What a two-helix binder needs on a tyrosine-rich patch of a SHOCT protein

The surface to be covered here is a broad patch on a SHOCT domain-containing protein from Acetobacterium bakii. It is crowded with aromatic rings and dotted with charges of both signs, so a binder has to offer greasy contact in some places and the right charge in others. The binder is a 64-residue miniprotein that lays two helices across the patch. Nothing here was tested in the lab: the structures are computed, and every effect on binding is a model's prediction.

Target sequence: MLKERYAKGDIAADDYRERSMILEDEYYQDDYWLYAENAEMIQFKEKYVKGEIDSQEYIEKRTAIKKLHNTSPLNILKERFDNGEISATEYKKIRNE

Starting binder sequence: SSEVEEATKKFIAAIQSLKEARDYLYENADDEDEARKGIKELKELYREISKAYDKALFEILANQ

Predicted structure:
């Protein structure tokens, strides 16, 4: 049985639940897939799961990385296409400019 | 640990494959209904693979 072997007491179980929830909620954000392959992001996730950084520090690092991806002109263009704001023809025209 | 490193390596490979599929859909967005449907499906796969990776990491580290 898994038993939450990461944790052995009430405090450790609460810590596991907090970290698991913060990570899972991120995957339901529309912008997650823009930075999911970011190597730094993957390294921070590993550290977070290990307990080497806390939730505040993890969220802070994630926010900085998201800002880089969210201000990328190509990623902004992709989001406009995904949301139906521009057509496939418009997307390809602007991308090539 | 080597178990964490191996799980991370597999996750990276999986997410890179999804990125290639994502990039293909944007490159070939002539049929926008088909492209947006594929993008929605890929977003779901990103989520599921990431959840599986998290579970693996927590299980490995709980065993130490």
């Amino acid at each position: 049985m898994l038993k939450e072997r990461y944790a052995k007491g009430d405090i450790a179980a609460d810590d596991y639940r907090e970290r698991s929830m913060i990570l899972e909620d991120e995957y339901y954000q529309d912008d997650y897939w823009l930075y999911a392959e970011n190597a730094e992001m993957i390294q921070f996730k590993e550290k977070y799961v290990k307990g080497e950084i806390d939730s505040q520090e993890y969220i802070e690092k994630r926010t900085a990385i998201k800002k880089l991806h969210n201000t990328s002109p190509l990623n902004i263009l992709k989001e406009r296409f995904d949301n139906g704001e521009i057509s496939a023809t418009e997307y390809k025209k602007i991308r090539n400019e | 640990s080597s178990e964490v490193e191996e799980a991370t390596k597999k996750f990276i490979a999986a997410i890179q494959s999804l990125k290639e599929a994502r990039d293909y859909l944007y490159e070939n967005a002539d049929d926008e209904d088909e492209a947006r449907k594929g993008i929605k499906e890929l977003k779901e796969l990103y989520r599921e693979i990431s959840k599986a990776y998290d579970k693996a990491l927590f299980e490995i580290l709980a065993n130490q």

On the target, the aromatic part of the patch includes Tyr27, Tyr28, Tyr32, Trp33, Tyr35, Phe81 and Tyr91. Around it sit the acids Glu37, Glu46 and Asp82 and the bases Lys45, Lys78, Lys92 and Arg95. In each round, one or more mutations are made to the working design, which is the best binder so far. A variant replaces it only if it ranks higher.

Round 1. Problem: Lys43, on the binder's helix 2, lies against the target's Trp33 and forms a salt bridge with the target's Asp82. Lys43Asn puts a shorter, uncharged side chain there. Does this substitution tend to improve or spoil binding to the target?

Solution: It is predicted to spoil it, so the working design stays as it was. Asn43 still touches Trp33 and gains a hydrogen bond to it, but the salt bridge with Asp82 is gone. Losing that charge pair probably costs more than the new hydrogen bond returns.

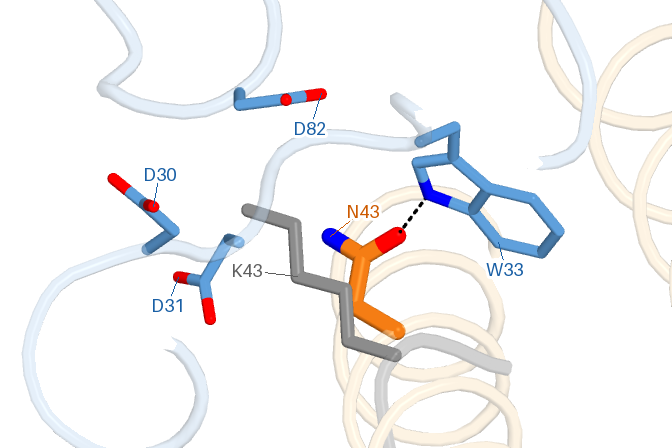
Lys43Asn on the binder, with the old side chain in gray, the new one in orange and the target's Asp30, Asp31, Trp33 and Asp82 in blue. Only one of the repeated predictions is pictured each time, with dashes for its possible hydrogen bonds; a bond that most other predictions lack is treated as absent in the text.

Round 2. Problem: Three mutations arrive together. Tyr26, on helix 1, touches the target's Trp33, Lys78, Phe81, Asp82 and Tyr91 and hydrogen-bonds to Asp82; it becomes lysine. On helix 2, Phe58 sits among Tyr16, Arg19, Ser20, Leu23 and Val49, and Leu61 rests on Val49 and Lys50; they become arginine and alanine. Are Tyr26Lys, Phe58Arg and Leu61Ala likely to make the binder stickier toward the target?

Solution: No, much less sticky, by prediction, and the working design is kept. Lys26 gains a salt bridge with Asp82 and Arg58 a hydrogen bond to Ser20, but both touch fewer target residues than before, and Ala61 only grazes Val49. The likely reason is lost nonpolar contact, though the trio can't be split into separate shares.

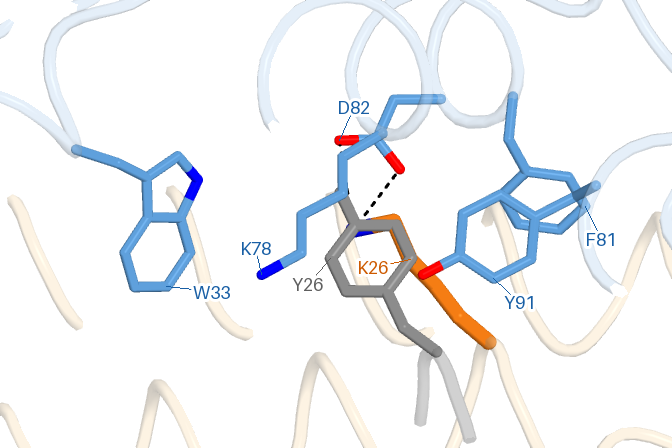
Tyr26Lys on the binder, with the target's Trp33, Lys78, Phe81, Asp82 and Tyr91.

Round 3. Problem: Leu42, on the binder's helix 2, leans on the target's Trp33. Leu42Tyr swaps it for a larger side chain with a polar tip. Does the binder now bind the target better?

Solution: No, it is predicted to bind worse, and the mutation is dropped. Tyr42 makes no lasting contact with the target. Nearby, the binder's Arg22 also lets go of Trp33, while Phe11 picks up Tyr35 and Lys19 picks up Tyr32. The lost leucine contact is one candidate cause, but the contacts don't settle it.

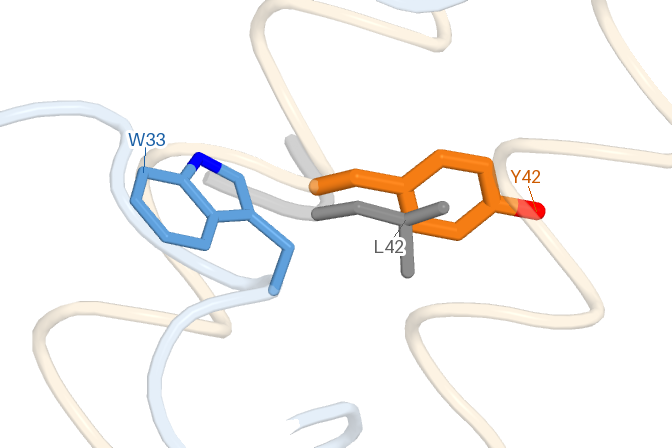
Leu42Tyr on the binder, with the target's Trp33.

Round 4. Problem: Ser50, on the binder's helix 2, fits against the target's Tyr27 and Tyr32 and hydrogen-bonds to Tyr32. Ser50Lys replaces a small polar residue with a long, positive one. Where does this variant land relative to the working design?

Solution: Far below it in predicted binding, so serine stays. The new lysine loses both tyrosines and the hydrogen bond, and it ends up close to the target's Lys45. Two positive charges side by side probably repel each other.

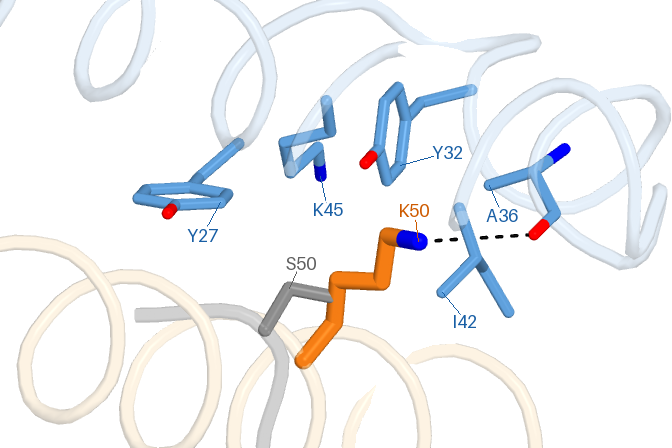
Ser50Lys on the binder, with the target's Tyr27, Tyr32, Ala36, Ile42 and Lys45.

Round 5. Problem: The binder's Tyr26 is changed again, this time to tryptophan. With it come Ala35Ile, at a helix 2 position that touches the target's Phe81, and Ala62Gln, at a position with no steady contact. Do Tyr26Trp, Ala35Ile and Ala62Gln together tend to improve or spoil binding?

Solution: They are predicted to spoil it, and none is carried forward. Trp26 keeps Trp33, Lys78, Phe81 and Tyr91, and its backbone hydrogen-bonds to Lys92, but it loses Asp82. Ile35 still touches Phe81, and Gln62 just brushes Tyr16. Extra bulk at positions 26 and 35 may be hard to accommodate, but the group hides which change matters.

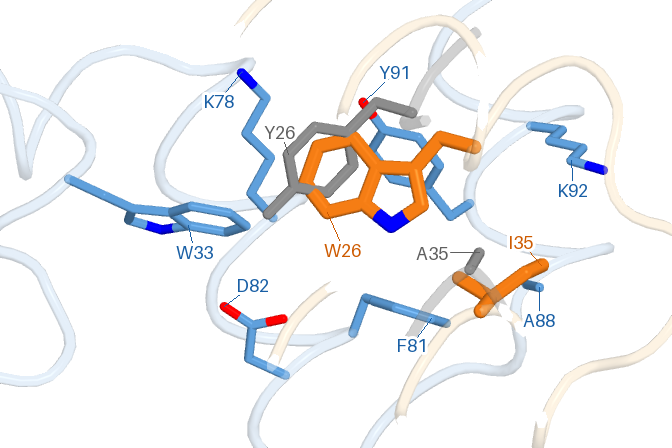
Tyr26Trp and Ala35Ile on the binder, with the target's Trp33, Lys78, Phe81, Asp82, Ala88, Tyr91 and Lys92.

Round 6. Problem: Ile39, on the binder's helix 2, touches the target's Trp33, Phe81 and Asp82. Ile39Val trims the side chain by one carbon. Is that likely to make the binder stickier?

Solution: No, likely less sticky, so isoleucine remains. Val39 has only a marginal contact with Asp82 and no longer meets Trp33 or Phe81. The shorter side chain probably doesn't fill the space as well.

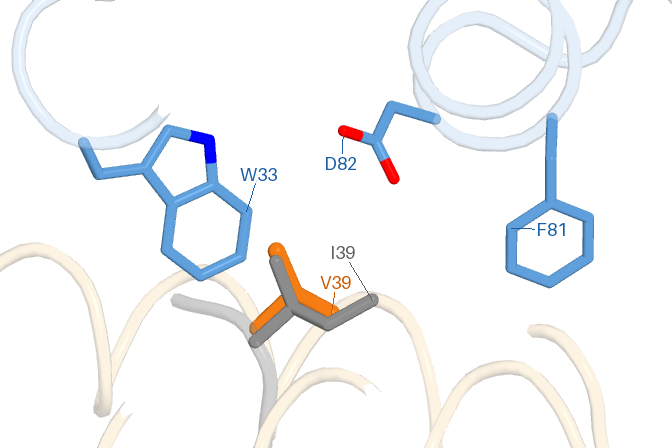
Ile39Val on the binder, with the target's Trp33, Phe81 and Asp82.

Round 7. Problem: Three helix 2 mutations are combined. Lys43Ile affects the residue that touches the target's Trp33 and pairs with Asp82. Leu61Phe affects the one resting on Val49 and Lys50. Glu59Trp changes a residue with no steady contact. Does the trio make the binder bind better?

Solution: No, it is predicted to bind worse, and the working design stands. Ile43 keeps Trp33 but cannot pair with Asp82. Phe61 keeps both its neighbors, and its backbone adds a hydrogen bond to Arg5, while Trp59 only skims Leu2. The missing charge at position 43 plausibly contributes, as it may for asparagine there, but the group doesn't prove it.

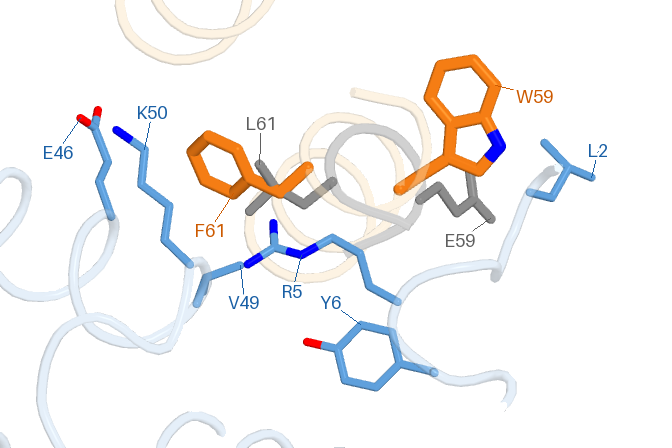
Leu61Phe and Glu59Trp on the binder, with the target's Leu2, Arg5, Tyr6, Glu46, Val49 and Lys50.

Round 8. Problem: Leu57, on the binder's helix 2, rests on the target's Val49. Leu57Gln puts a polar side chain in its place. Where does this variant land relative to the working design?

Solution: Below it, by prediction, and leucine is retained. Gln57 forms a hydrogen bond with the target's Glu46 but gives up Val49. Leucine probably suits a nonpolar neighbor like valine better than glutamine does.

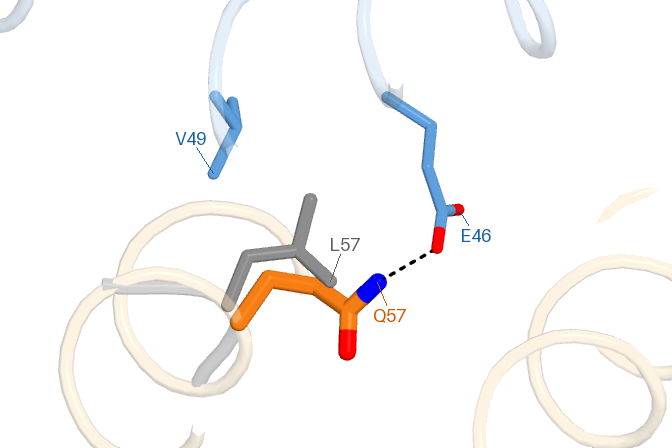
Leu57Gln on the binder, with the target's Glu46 and Val49.

Round 9. Problem: The binder's Arg22 touches the target's Trp33, hydrogen-bonds to its backbone and pairs with Glu37, yet it also sits near the like-charged Lys78. The binder's Asp30, in the loop, pairs with Lys92, and its Leu42 leans on Trp33. Do Arg22Val, Asp30Val and Leu42Phe, made together, tend to improve or spoil binding?

Solution: They are predicted to improve it, and all three enter the working design. Val22 now rests on the target's Tyr32, while Val30 and Phe42 make no steady contact. Elsewhere, the binder's Phe11 and Ile15 reach Tyr35, and Leu18 reaches Tyr32. Greasier contact with these tyrosines may outweigh the lost charge pairs, but the gain belongs to the group.

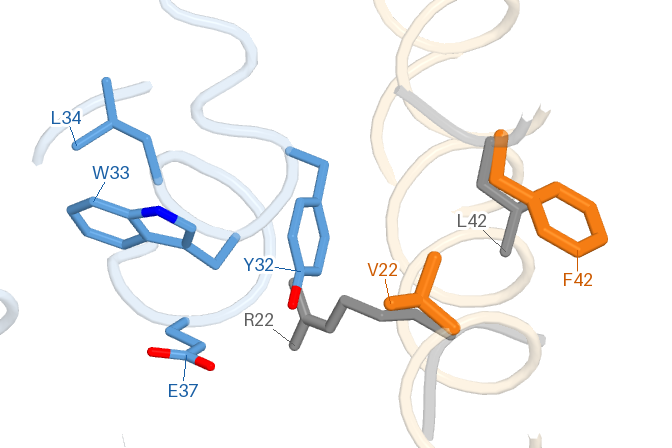
Arg22Val and Leu42Phe on the binder, with the target's Tyr32, Trp33, Leu34 and Glu37.

Round 10. Problem: In the updated working design, Val4 grazes the target's Glu46, Val22 sits on Tyr32, and the backbone of Ala29, in the loop, hydrogen-bonds to Lys92. Are Val4His, Val22Asn and Ala29Glu likely to make the binder stickier?

Solution: No, likely less sticky, and the three are discarded. Glu29 forms a salt bridge with Lys92 and Asn22 stays on Tyr32, but His4 has no steady contact. Meanwhile, the binder's Lys19 loses its salt bridge with Glu37, and Asp23 loses its own with Lys78. Those two losses may outweigh the one gain.

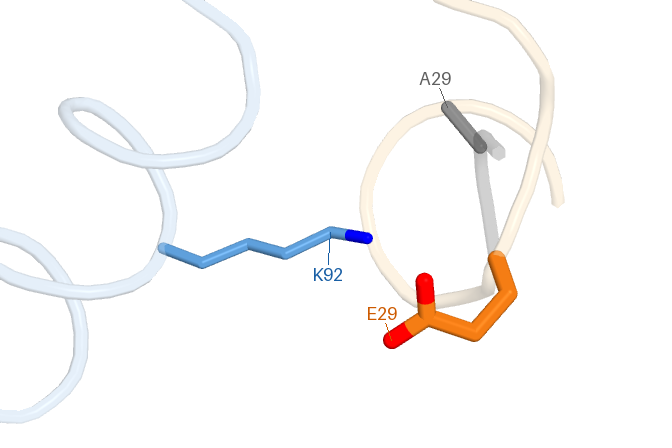
Ala29Glu on the binder, with the old binder laid onto the new pose and the target's Lys92 drawn.

Round 11. Problem: Three helix 2 residues change. Glu32 touches the target's Phe81 and Ser87 and hydrogen-bonds to the backbone of Ala88. Arg36 touches Phe81 and hydrogen-bonds to the backbone of Phe81 and Ile86. Tyr46 now touches Asp30, Asp31 and Tyr32 and hydrogen-bonds to the backbone of Asp31. Do Glu32Trp, Arg36Phe and Tyr46Asn make the binder bind better?

Solution: No, it is predicted to bind far worse, so all three are rejected. Trp32 gathers Phe81, Ala88, Tyr91 and Lys92, but Phe36 keeps only Phe81 and Asn46 only Tyr32. Every one of the three loses its hydrogen bonding to the target's backbone, which is the likeliest shared cause.

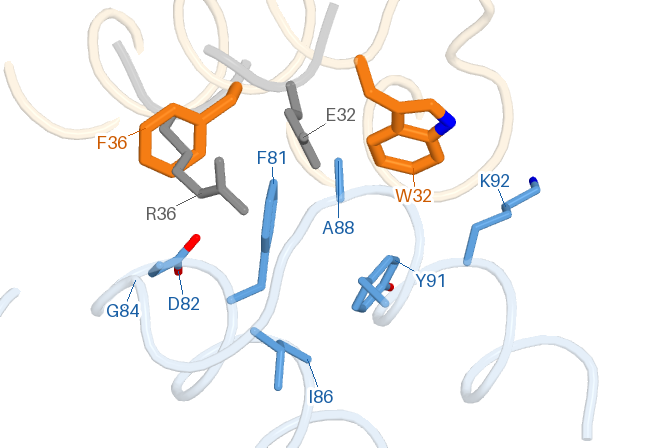
Glu32Trp and Arg36Phe on the binder, with the target's Phe81, Asp82, Gly84, Ile86, Ala88, Tyr91 and Lys92.

Round 12. Problem: Lys19, on the binder's helix 1, touches the target's Tyr32, Ala36 and Glu37 and forms a salt bridge with Glu37. Lys19Glu reverses its charge. Where does this variant land relative to the working design?

Solution: Far below it in predicted binding, and lysine stays. Glu19 still touches Ala36 and Glu37 but loses Tyr32. An attraction to Glu37 has probably become a repulsion.

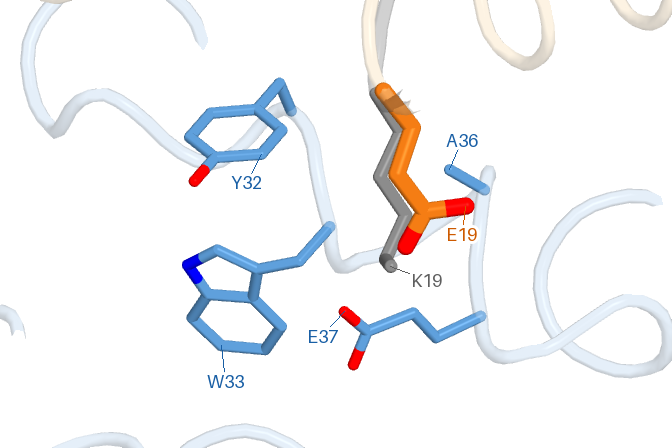
Lys19Glu on the binder, with the target's Tyr32, Trp33, Ala36 and Glu37.

Round 13. Problem: The binder's Arg36 and Tyr46 change again, with their contacts and backbone hydrogen bonds as in round 11. Arg47, next door, touches the target's Tyr27 and Tyr28 and pairs with the target's Asp30. Do Arg36Lys, Tyr46Glu and Arg47Ala tend to improve or spoil binding?

Solution: They are predicted to spoil it badly, and the working design is unchanged. The whole binder shifts on the target. Lys36 keeps Phe81 without the hydrogen bonds, Glu46 touches Tyr32 and Trp33, and Ala47 keeps its two tyrosines without the salt bridge. Losing so many polar links at once is a reasonable explanation, but no single change can be blamed.

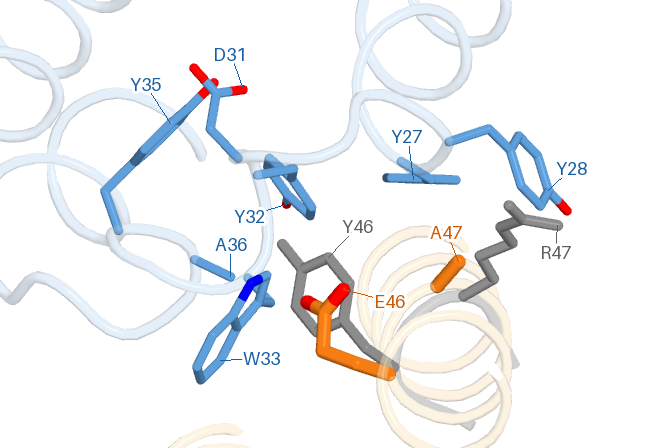
Tyr46Glu and Arg47Ala on the binder, with the target's Tyr27, Tyr28, Asp31, Tyr32, Trp33, Tyr35 and Ala36.

Round 14. Problem: This time the binder's Tyr46 changes alone. It touches the target's Asp30, Asp31 and Tyr32 and hydrogen-bonds to the backbone of Asp31. Is Tyr46Ala likely to make the binder stickier?

Solution: No, likely less sticky, so tyrosine is kept. Ala46 sits on Tyr32 and Trp33 but loses both aspartates. Alanine has neither the ring nor the hydroxyl, so it probably can't replace the tyrosine's contact or its hydrogen bond.

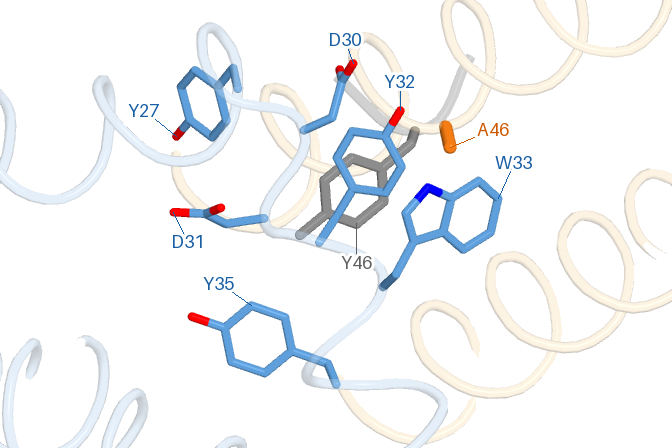
Tyr46Ala on the binder, with the target's Tyr27, Asp30, Asp31, Tyr32, Trp33 and Tyr35.

Round 15. Problem: On the binder's helix 1, Thr8 hydrogen-bonds to the target's Glu46 and Leu18 sits on Tyr32. On helix 2, Lys51 rests on Tyr27. Do Thr8Glu, Leu18Pro and Lys51Met together make the binder bind better?

Solution: No, it is predicted to bind far worse, and none is carried forward. The model can't place this variant on the target with any certainty, so there are no new contacts to interpret. Proline within a helix usually disturbs it, which makes Leu18Pro a suspect, but the other two changes can't be cleared.

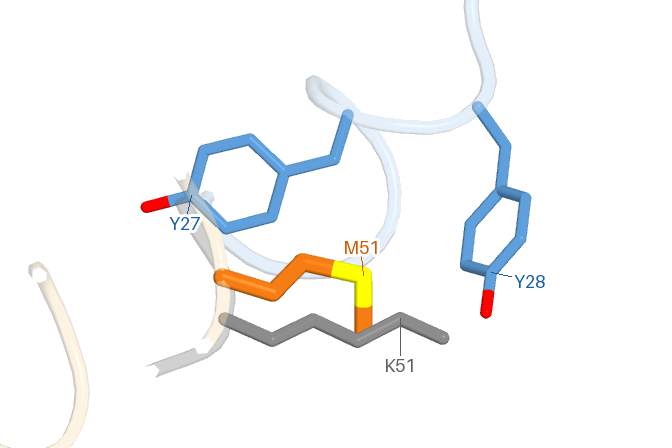
Lys51Met on the binder, with the target's Tyr27 and Tyr28.

Round 16. Problem: Asp54, on the binder's helix 2, touches the target's Leu23, Tyr27 and Lys45, with a hydrogen bond to Tyr27 and a salt bridge to Lys45. Asp54Asn keeps the size but removes the charge. Where does this variant land relative to the working design?

Solution: Below it, by prediction, and aspartate stays. Asn54 manages a hydrogen bond to Lys45 and nothing else. A neutral side chain probably holds a lysine less firmly than a negative one.

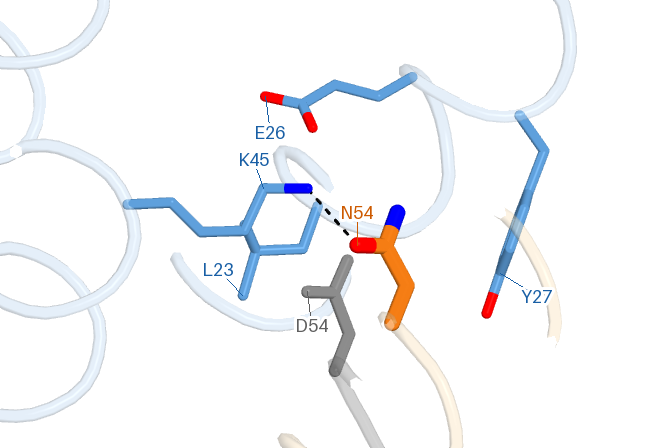
Asp54Asn on the binder, with the target's Leu23, Glu26, Tyr27 and Lys45.

Round 17. Problem: The binder's Tyr26 changes once more, now on its own. In the working design it touches the target's Lys78, Phe81, Asp82 and Tyr91 and hydrogen-bonds to Asp82. Tyr26Phe removes only the hydroxyl. Does it tend to improve or spoil binding?

Solution: It is predicted to improve it, and Phe26 joins the working design. All four target contacts survive and only the hydrogen bond to Asp82 disappears. The ring seems to matter more than the hydroxyl, perhaps because a polar group is costly to bury among these neighbors.

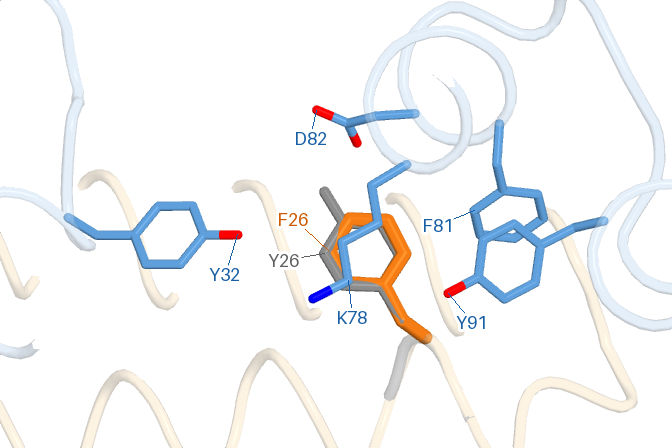
Tyr26Phe on the binder, with the target's Tyr32, Lys78, Phe81, Asp82 and Tyr91.

The round 17 design is the best overall, and it is predicted to bind better than the starting binder. It carries four mutations: Arg22Val, Tyr26Phe, Asp30Val and Leu42Phe.

Final binder sequence: SSEVEEATKKFIAAIQSLKEAVDYLFENAVDEDEARKGIKEFKELYREISKAYDKALFEILANQ

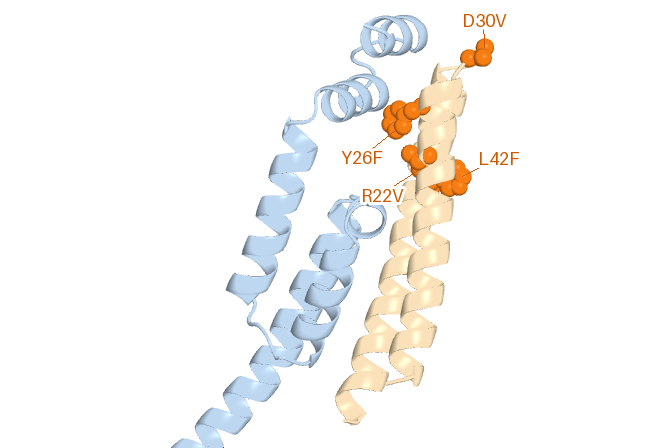
The whole final complex, with the target in pale blue, the binder in pale orange and the side chains that differ from the start as orange spheres.

What does this target want from a binder? On helix 1, the predictions favor a phenylalanine at position 26, against the target's Phe81 and Tyr91, and a lysine at 19 to pair with Glu37. Valine at 22, facing Tyr32, belongs to a favored group, so its own share is unknown.

On helix 2, they favor isoleucine at 39 and leucine at 57 for nonpolar contact, tyrosine at 46 beside the target's Asp30 and Asp31, lysine at 43 for Asp82, and aspartate at 54 for Lys45. Position 50 suits a small serine better than a lysine. Arg36, Arg47, Phe58 and Leu61 also look worth keeping, but they were changed only in groups, so the case for each is weaker.

The clearest thing to avoid is a charge that meets its own kind, such as a lysine near the target's Lys45 or a glutamate near its Glu37. Next comes trading a well-fitted nonpolar side chain for a shorter or more polar one. A new hydrogen bond or salt bridge is no guarantee of better predicted binding if established contacts are lost to get it.